Scientist: The target is a LytTR family DNA-binding domain-containing protein from Erythrobacteraceae, possibly just one domain of it: MSPVRGDDTVRPKAAKLIYRLRTAIGSDLIALEMEDHYVRAHTVLGSELVLMRMRDAVAELDSLEGEQVHRSWWVARDSVTGVKRDGRNVRLQLEGGLEAPVARARLAELKQAGWL

The starting nanobody, numbered sequentially along its chain, is: DVQLVESGGGSVQAGGSLRLSCAASGRTSSLGIVAWFRQAPGKEREFVVAIWLDDGSTSYADSVKGRFTISVDNAKDTVYLQMNSLKPEDTAVYYCAADEGYYITLSGIDYWGLGTQVTVSS

Structure prediction before any mutation:
């Protein structure tokens, strides 16, 4: 994905999101969920609210395989445990009992990429 | 490190205006986000407004939209919160917060000021 061979040491001074999460919830990321003005980071051990823009959160996850499946949800590929369909309403079932909606505009692309 | 000092608080009648300042010092060129939070007695600290310093985008709490405006003076390393049409429910200690990235973790390492009191009487 990132073709720049150059050292990532040129990235901004800010720490990556994963390194900024509390130790108590670990770094095994399941999903990001937009909640009002916050992004909720879900891990296998818990969750934490972060004041940030979703686009910045997603950009910091460029080394992790995942997709923004909905305007309010980014999902790690390895966290998906199943797919639930109710007509055109599709939801990904995730670790920890979470479910993320899939935007209708994303269905064809995600199916072709093997998510669905 | 970065230090943040709030000023401009005070008492005002409902319908009045105040302008808060958050003066930053230290390694201020590395800041990516500045935000205001407030805390009324007996309540949890709540989000008021944020500005992302890379593109100037802002996010306002619904309760203050249209009444409050955040702005930045880069020459003075100062962020302002213009508060118009003040209501008694705006009474709180207002805190400035900042981070070198583009996010503030409520449980992580952030820069916070000590707060400035705003009191709005009816």
């Amino acid at each position: 994905m990132s073709p720049v061979r150059g050292d990532d040491t040129v990235r901004p001074k800010a720490a990556k999101l994963i390194y900024r999460l509390r130790t108590a919830i670990g770094s095994d990321l399941i999903a990001l969920e937009m909640e009002d003005h916050y992004v909720r980071a879900h891990t296998v051990l818990g969750s934490e609210l972060v004041l940030m823009r979703m686009r910045d959160a997603v950009a910091e996850l460029d080394s992790l395989e995942g997709e923004q499946v909905h305007r309010s949800w980014w999902v790690a590929r390895d966290s998906v445990t199943g797919v639930k369909r109710d007509g055109r309403n599709v939801r990904l079932q995730l670790e920890g009992g979470l479910e993320a909606p899939v935007a209708r505009a994303r269905l064809a692309e995600l199916k072709q990429a093997g998510w669905l | 490190d970065v230090q943040l000092v709030e000023s401009g608080g005070g008492s005002v009648q409902a319908g009045g205006s105040l302008r808060l300042s958050c003066a930053a010092s230290g390694r201020t060129s590395s800041l990516g986000i500045v935000a205001w939070f407030r805390q009324a007695p007996g309540k949890e600290r709540e989000f008021v407004v944020a500005i992302w310093l890379d593109d100037g985008s802002t996010s306002y709490a619904d309760s203050v939209k249209g009444r409050f405006t955040i702005s930045v003076d880069n020459a003075k390393d100062t962020v302002y919160l213009q508060m118009n049409s003040l209501k008694p429910e705006d009474t709180a200690v207002y805190y400035c917060a900042a981070d070198e990235g583009y996010y503030i973790t409520l449980s992580g390492i952030d820069y916070w000021g000590l707060g400035t009191q705003v009191t709005v009487s009816s």

Colleague: All the structures and binding changes here are computed, and none is confirmed by measurement.

Scientist: The first step is S59P in the binder's CDR2, where serine hydrogen-bonds to the target's H37. What happens?

Colleague: The predicted effect is neutral, so the starting sequence remains the working design. Proline rests against H37 and the pose shifts. The binder's S57 loses its hydrogen bond to target R53, while its W52 reaches target L51 and its L31 and L53 meet target M1. These gains and losses may cancel.

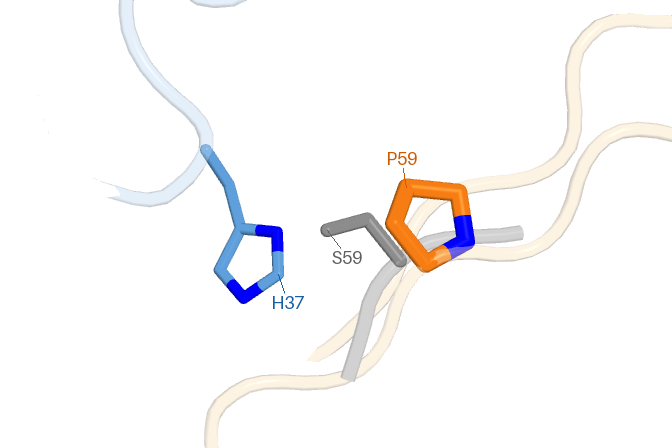
S59P beside target H37, with the old side chain gray, the new one orange and target residues blue. Dashes in these pictures mark polar contacts in a single prediction; a bond that most other predictions lack is treated as absent in the text.

Scientist: What about S30T in CDR1? That serine has no consistent contact with the target.

Colleague: The prediction hardly moves, and we keep serine. Threonine finds no lasting partner either, although the binder's Y103 picks up a contact with target K16.

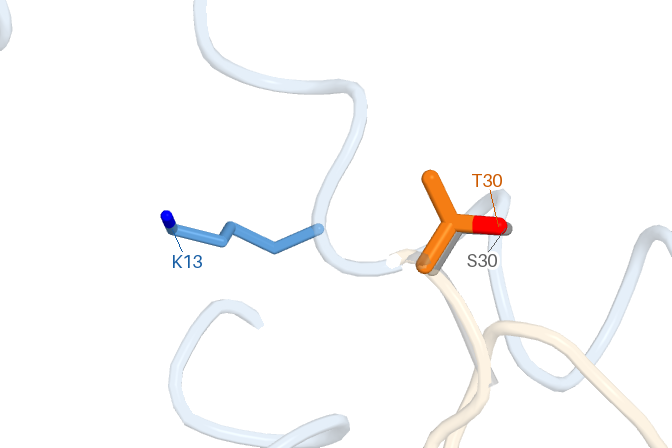
S30T with target K13.

Scientist: And S30A, which takes the hydroxyl off the same serine?

Colleague: Also neutral in the prediction, and not retained. Alanine likewise stays out of contact, so position 30 seems to contribute little.

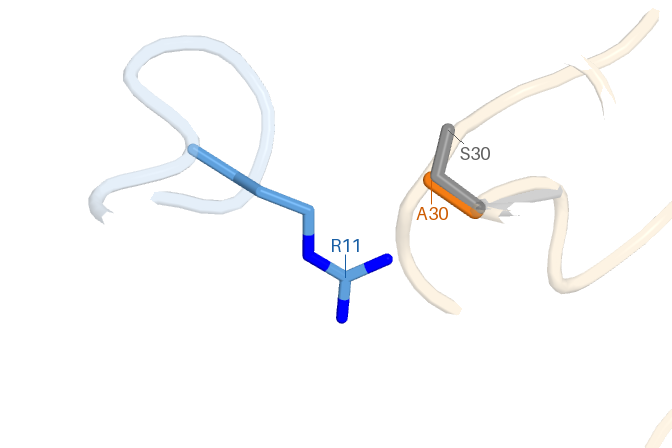
S30A with target R11, the old binder overlaid on the new pose.

Scientist: In CDR3, T105 lies against V50 on a target strand. What does T105I do?

Colleague: Its predicted effect is positive, and it enters the working design. Isoleucine keeps V50 and also reaches target R20 and E48. Next door, binder L106 gains contact with target L49, including a backbone-to-backbone hydrogen bond, and binder S107 gains a hydrogen bond to E48 involving backbone. Isoleucine is branched like threonine but larger and nonpolar, so it probably fills the space better and settles the loop along the strand.

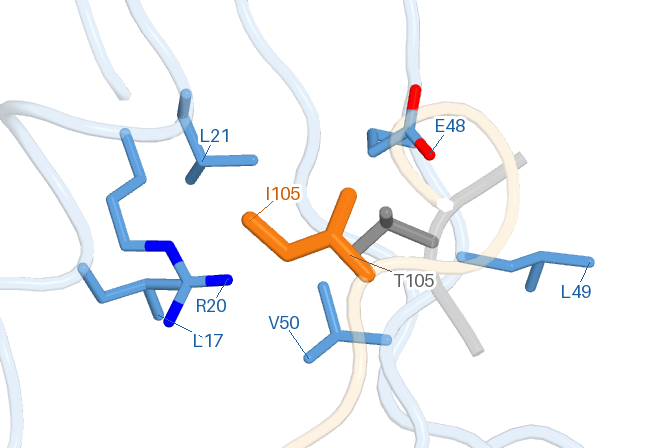
T105I among target L17, R20, E48 and V50.

Scientist: Next is I33W+S59H+D99Y+I104Y. The binder's I33 and I104 both touch target L51, with I104 also bonding to it backbone to backbone. S59 bonds to target H37, and D99 forms a salt bridge with target R20.

Colleague: The predicted effect is strongly negative, so all are discarded. No reliable arrangement of the complex emerges, leaving no new contacts to interpret. Large rings might crowd L51, and tyrosine lacks aspartate's charge, but no single swap can be blamed.

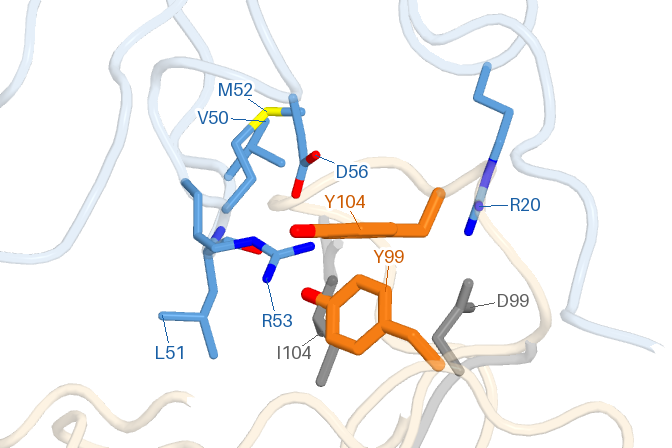
I104Y and D99Y overlaid on the earlier pose, near target R20, V50, L51 and M52.

Scientist: How about G101A+Y102N in CDR3? Glycine only grazes target P12 and A14, and tyrosine brushes P12, L51, M52, R53 and D56.

Colleague: This pair has a positive predicted effect and is carried forward. N102 sits against target D56 and hydrogen-bonds to it, while A101 lightly touches target K13 and R20. Binder L106 loses its side-chain contact with target L49. A compact hydrogen-bond donor may suit D56 better than a loosely placed ring, though alanine could also help by stiffening the loop.

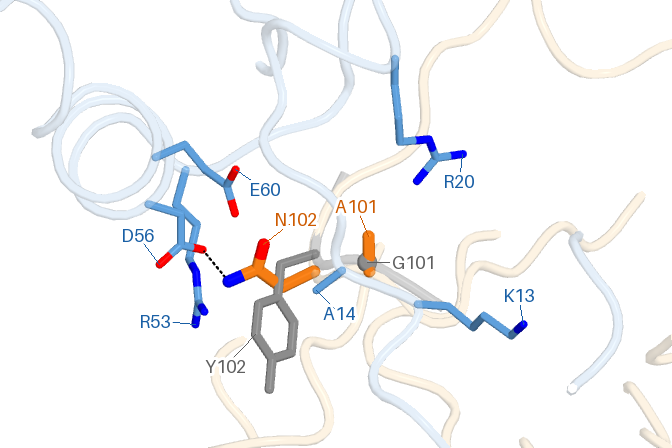
Y102N and G101A near target K13, R20 and D56, the old binder overlaid on the new pose.

Scientist: Further along CDR3 is I109V. By now that isoleucine has no regular partner on the target.

Colleague: No real change is predicted, and isoleucine stays. Valine makes no lasting contact either, so the lost carbon apparently matters little.

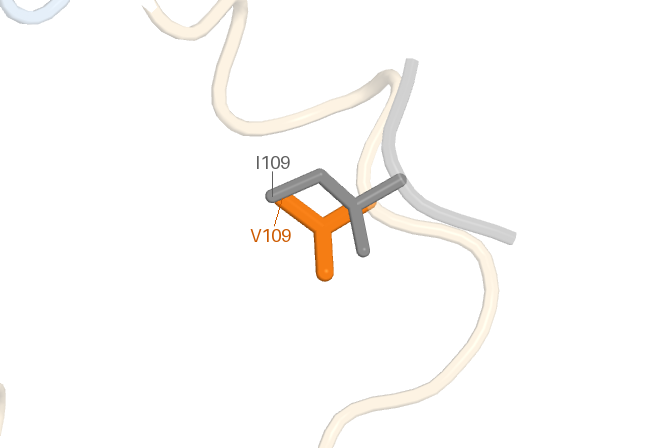
I109V, with no target residue close enough to draw.

Scientist: Take I105K+L106W. I105 touches target R20 and V50, while L106 touches target Y38 and pairs its backbone with target L49.

Colleague: Here the predicted effect is heavily negative, and both are dropped. The binder's placement becomes uncertain. Lysine would bring positive charge near R20, and tryptophan may be too bulky beside the strand, but either explanation is an inference.

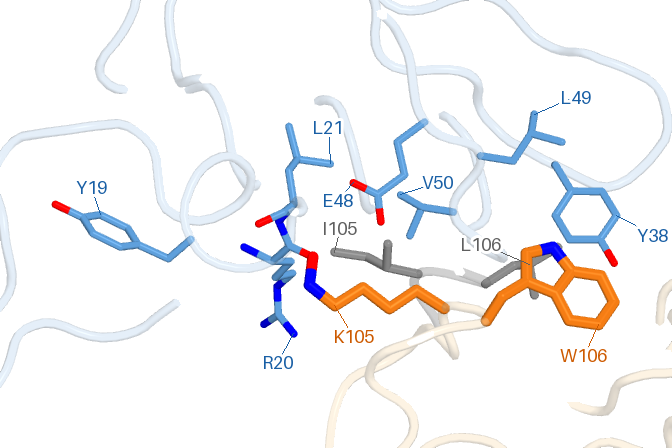
I105K and L106W with target R20, Y38, L49 and V50.

Scientist: What of D55N+D99Q+Y103N+I105V? Binder D55 forms salt bridges with target R53 and R55, and D99 with R20. Y103 nestles among target L17, R20, V50 and M52 and bonds to the backbone of A15. I105 touches R20 and V50.

Colleague: A large negative effect is predicted, with no trustworthy pose, so the working design stands. The swaps remove acidic charges and shrink nonpolar surfaces together, and their costs cannot be separated.

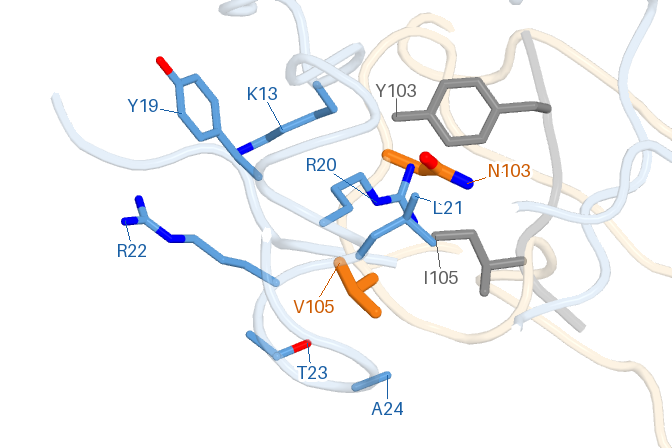
Y103N and I105V overlaid on the earlier pose, near target Y19, R20 and L21.

Scientist: Then I33R+D99A+N102K+I104L. The binder's I33 and I104 meet target L51, D99 pairs with target R20, and N102 bonds to target D56.

Colleague: The predicted effect is sharply negative, and none is kept. The binding geometry is unresolved. Adding positive charges and removing an acid plausibly suits this arginine-rich surface poorly, especially with a charge placed by nonpolar L51.

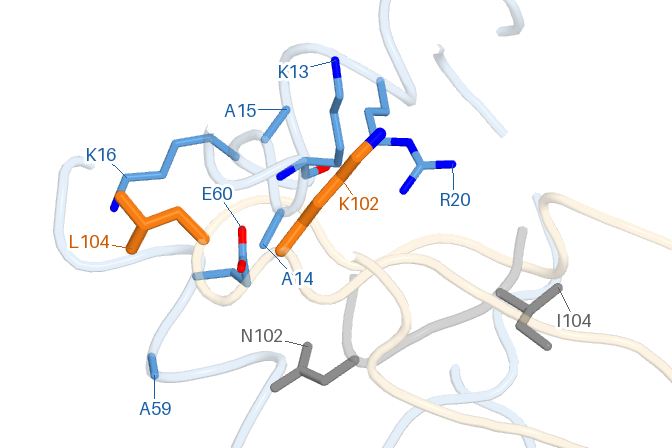
I104L and N102K overlaid on the earlier pose, near target K13, K16, R20 and E60.

Scientist: Suppose we take S57G+I104L. S57 hydrogen-bonds to target R53, and I104 holds target L51 through both side chain and backbone.

Colleague: That comes out about even in the prediction and is not adopted. Leucine preserves both interactions with L51, while glycine only skims R53. Binder L106 loses its backbone bond to target L49. Position 104 thus seems to accept a similar aliphatic residue, which makes I104L an unlikely sole cause of the previous step's result.

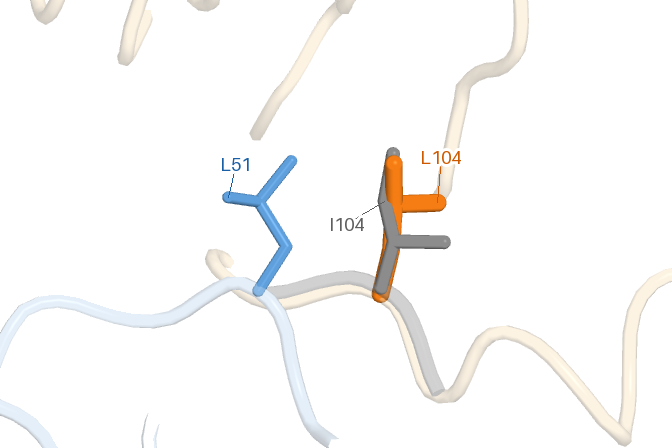
I104L against target L51.

Scientist: What does S59P do in the present working design, where serine still bonds to target H37?

Colleague: Its predicted effect is again neutral, so serine remains. Proline just brushes H37, and binder W52 gains contact with target L51. Hydrogen bonds disappear from binder S57 to target R53, binder Y60 to H37, and binder Y103 to target A15. The contacts don't explain why these losses cost so little.

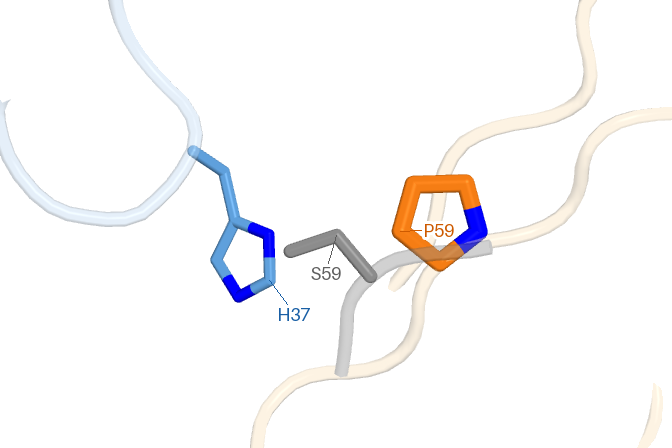
S59P next to target H37.

Scientist: Now Y103L alone. The tyrosine contacts target L17, R20, V50 and M52 and bonds to A15's backbone.

Colleague: The predicted effect is negative, and tyrosine stays. Leucine keeps L17, V50 and M52 but loses R20 and the A15 bond, although binder L106 regains contact with target L49. Nonpolar character alone seems insufficient here: tyrosine offers a broad ring and a polar tip as well.

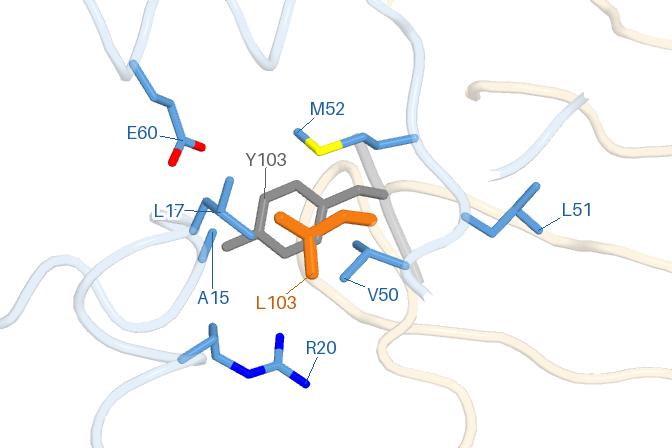
Y103L among target A15, L17, R20, V50 and M52.

Scientist: And S57D+S59H+D99A+Y103R? These binder residues currently bond to target R53, H37, R20 and A15 respectively, with Y103 also filling its nonpolar niche.

Colleague: For that set the predicted effect is severely negative, and it is set aside. No dependable pose is found. Removing D99's charge while introducing an arginine near target R20 could create repulsion, though the other swaps may contribute.

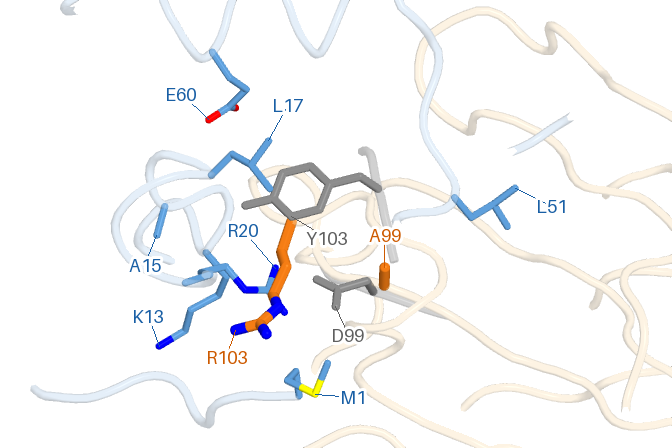
Y103R and D99A overlaid on the earlier pose, near target A15, L17, R20 and E60.

Scientist: What about S59Q+Y103R, again replacing the serine at target H37 and the tyrosine among target L17, R20, V50 and M52?

Colleague: Negative is the predicted effect, so neither is kept. Glutamine only grazes target H37 and R53. Arginine retains A15, V50 and M52 and forms a salt bridge with target E60, but it loses L17 and sits close to the like charge of R20. Binder D99 gives up R20, which binder G108 and D110 engage instead, and N102 loses target D56. L106 regains contact with target L49. Given the leucine result, losing tyrosine is the likelier cause, and the new salt bridges apparently do not compensate.

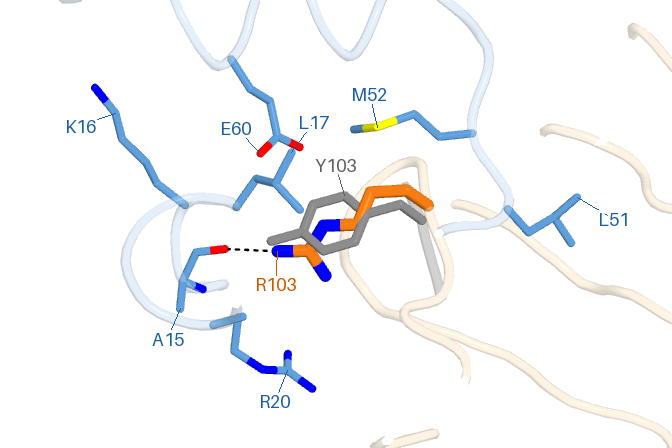
Y103R with target A15, L17, R20, M52 and E60.

Scientist: Consider W52E+N102Y+Y103K+L106W. Binder W52 lies against target M52 and R53, N102 bonds to D56, Y103 occupies the niche by L17, and L106 meets Y38 and L49.

Colleague: The predicted effect is negative by a wide margin, and the working design is unchanged. The complex has no credible pose. Aromatic rings give way to charges at 52 and 103 while bulk is added at 102 and 106, so several explanations remain open.

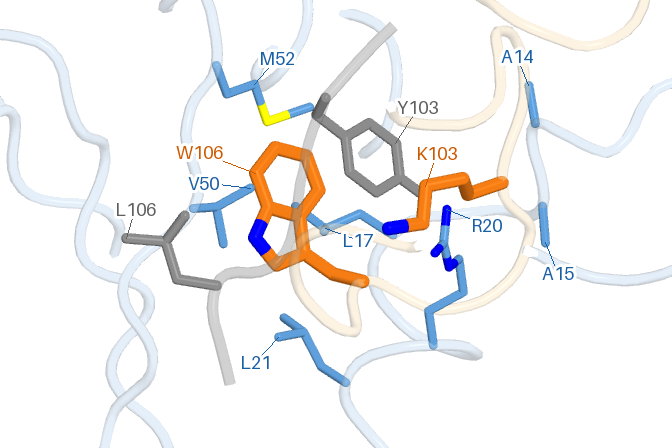
Y103K and L106W overlaid on the earlier pose, near target L17, R20, V50 and M52.

Scientist: How does L53F+S57E+G108N+D110A fare? Of these binder residues, only S57 has a consistent contact, its hydrogen bond to target R53.

Colleague: The predicted effect is positive, and all four join the working design. E57 forms salt bridges with target R53 and R55. F53 stays out of contact, while N108 and A110 lightly touch target R20. Binder L106 regains contact with target L49, though binder D54 now lies near the like charge of target D56. Glutamate's charge and reach make it the most plausible contributor, but no step isolates it.

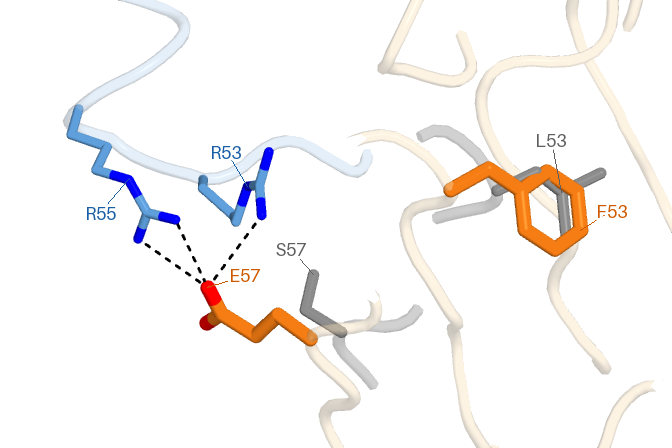
S57E and L53F with target R53 and R55.

Scientist: What about D55K, reversing a CDR2 charge that pairs with target R53 and R55?

Colleague: Its predicted effect is neutral, and aspartate is kept. Lysine makes no lasting contact, so those salt bridges go, but so does the close approach of binder D54 to target D56. That relief, with E57 available to the same arginines, may offset the loss.

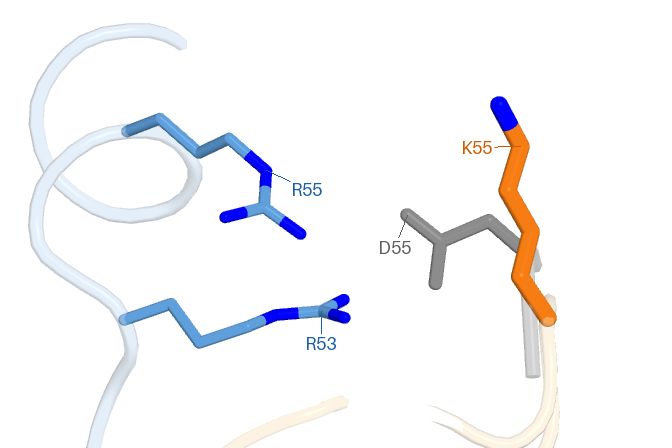
D55K near target R53 and R55.

Scientist: Which design comes out best overall?

Colleague: The one carrying L53F+S57E+G101A+Y102N+T105I+G108N+D110A, with a confidently modelled interface and a large positive predicted effect relative to the start: DVQLVESGGGSVQAGGSLRLSCAASGRTSSLGIVAWFRQAPGKEREFVVAIWFDDGETSYADSVKGRFTISVDNAKDTVYLQMNSLKPEDTAVYYCAADEANYIILSNIAYWGLGTQVTVSS

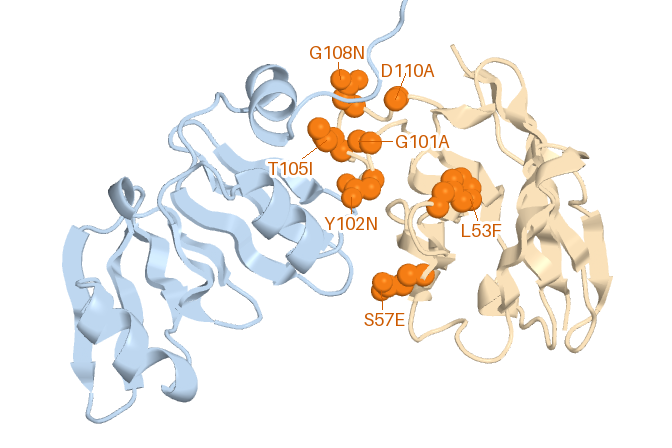
The final complex, target pale blue and binder pale orange, with side chains that differ from the start as orange spheres.

Scientist: So what does this target want from a binder?

Colleague: The predictions favor a CDR3 lying along the target's strand, with binder I104 and L106 making backbone bonds to target L51 and L49. Position 104 accepts isoleucine or leucine, and 105 prefers isoleucine to threonine against target V50. Tyrosine at 103 does better than the alternatives tried, combining nonpolar contact with bonds to the target's backbone. Binder I33, F37 and F47 cover target L51, and W52 rests against target R53.

Around that core, the favored design places acids opposite arginines, binder D99 at target R20 and CDR2 acids including E57 at target R53 and R55, plus a small donor, N102, at target D56. Binder positions 30, 55, 59 and 109 tolerate some change. The predictions argue against replacing Y103 and, less certainly because those swaps come in groups, against removing D99's charge, putting positive charges in the core, or forcing large rings into positions 33, 104 and 106.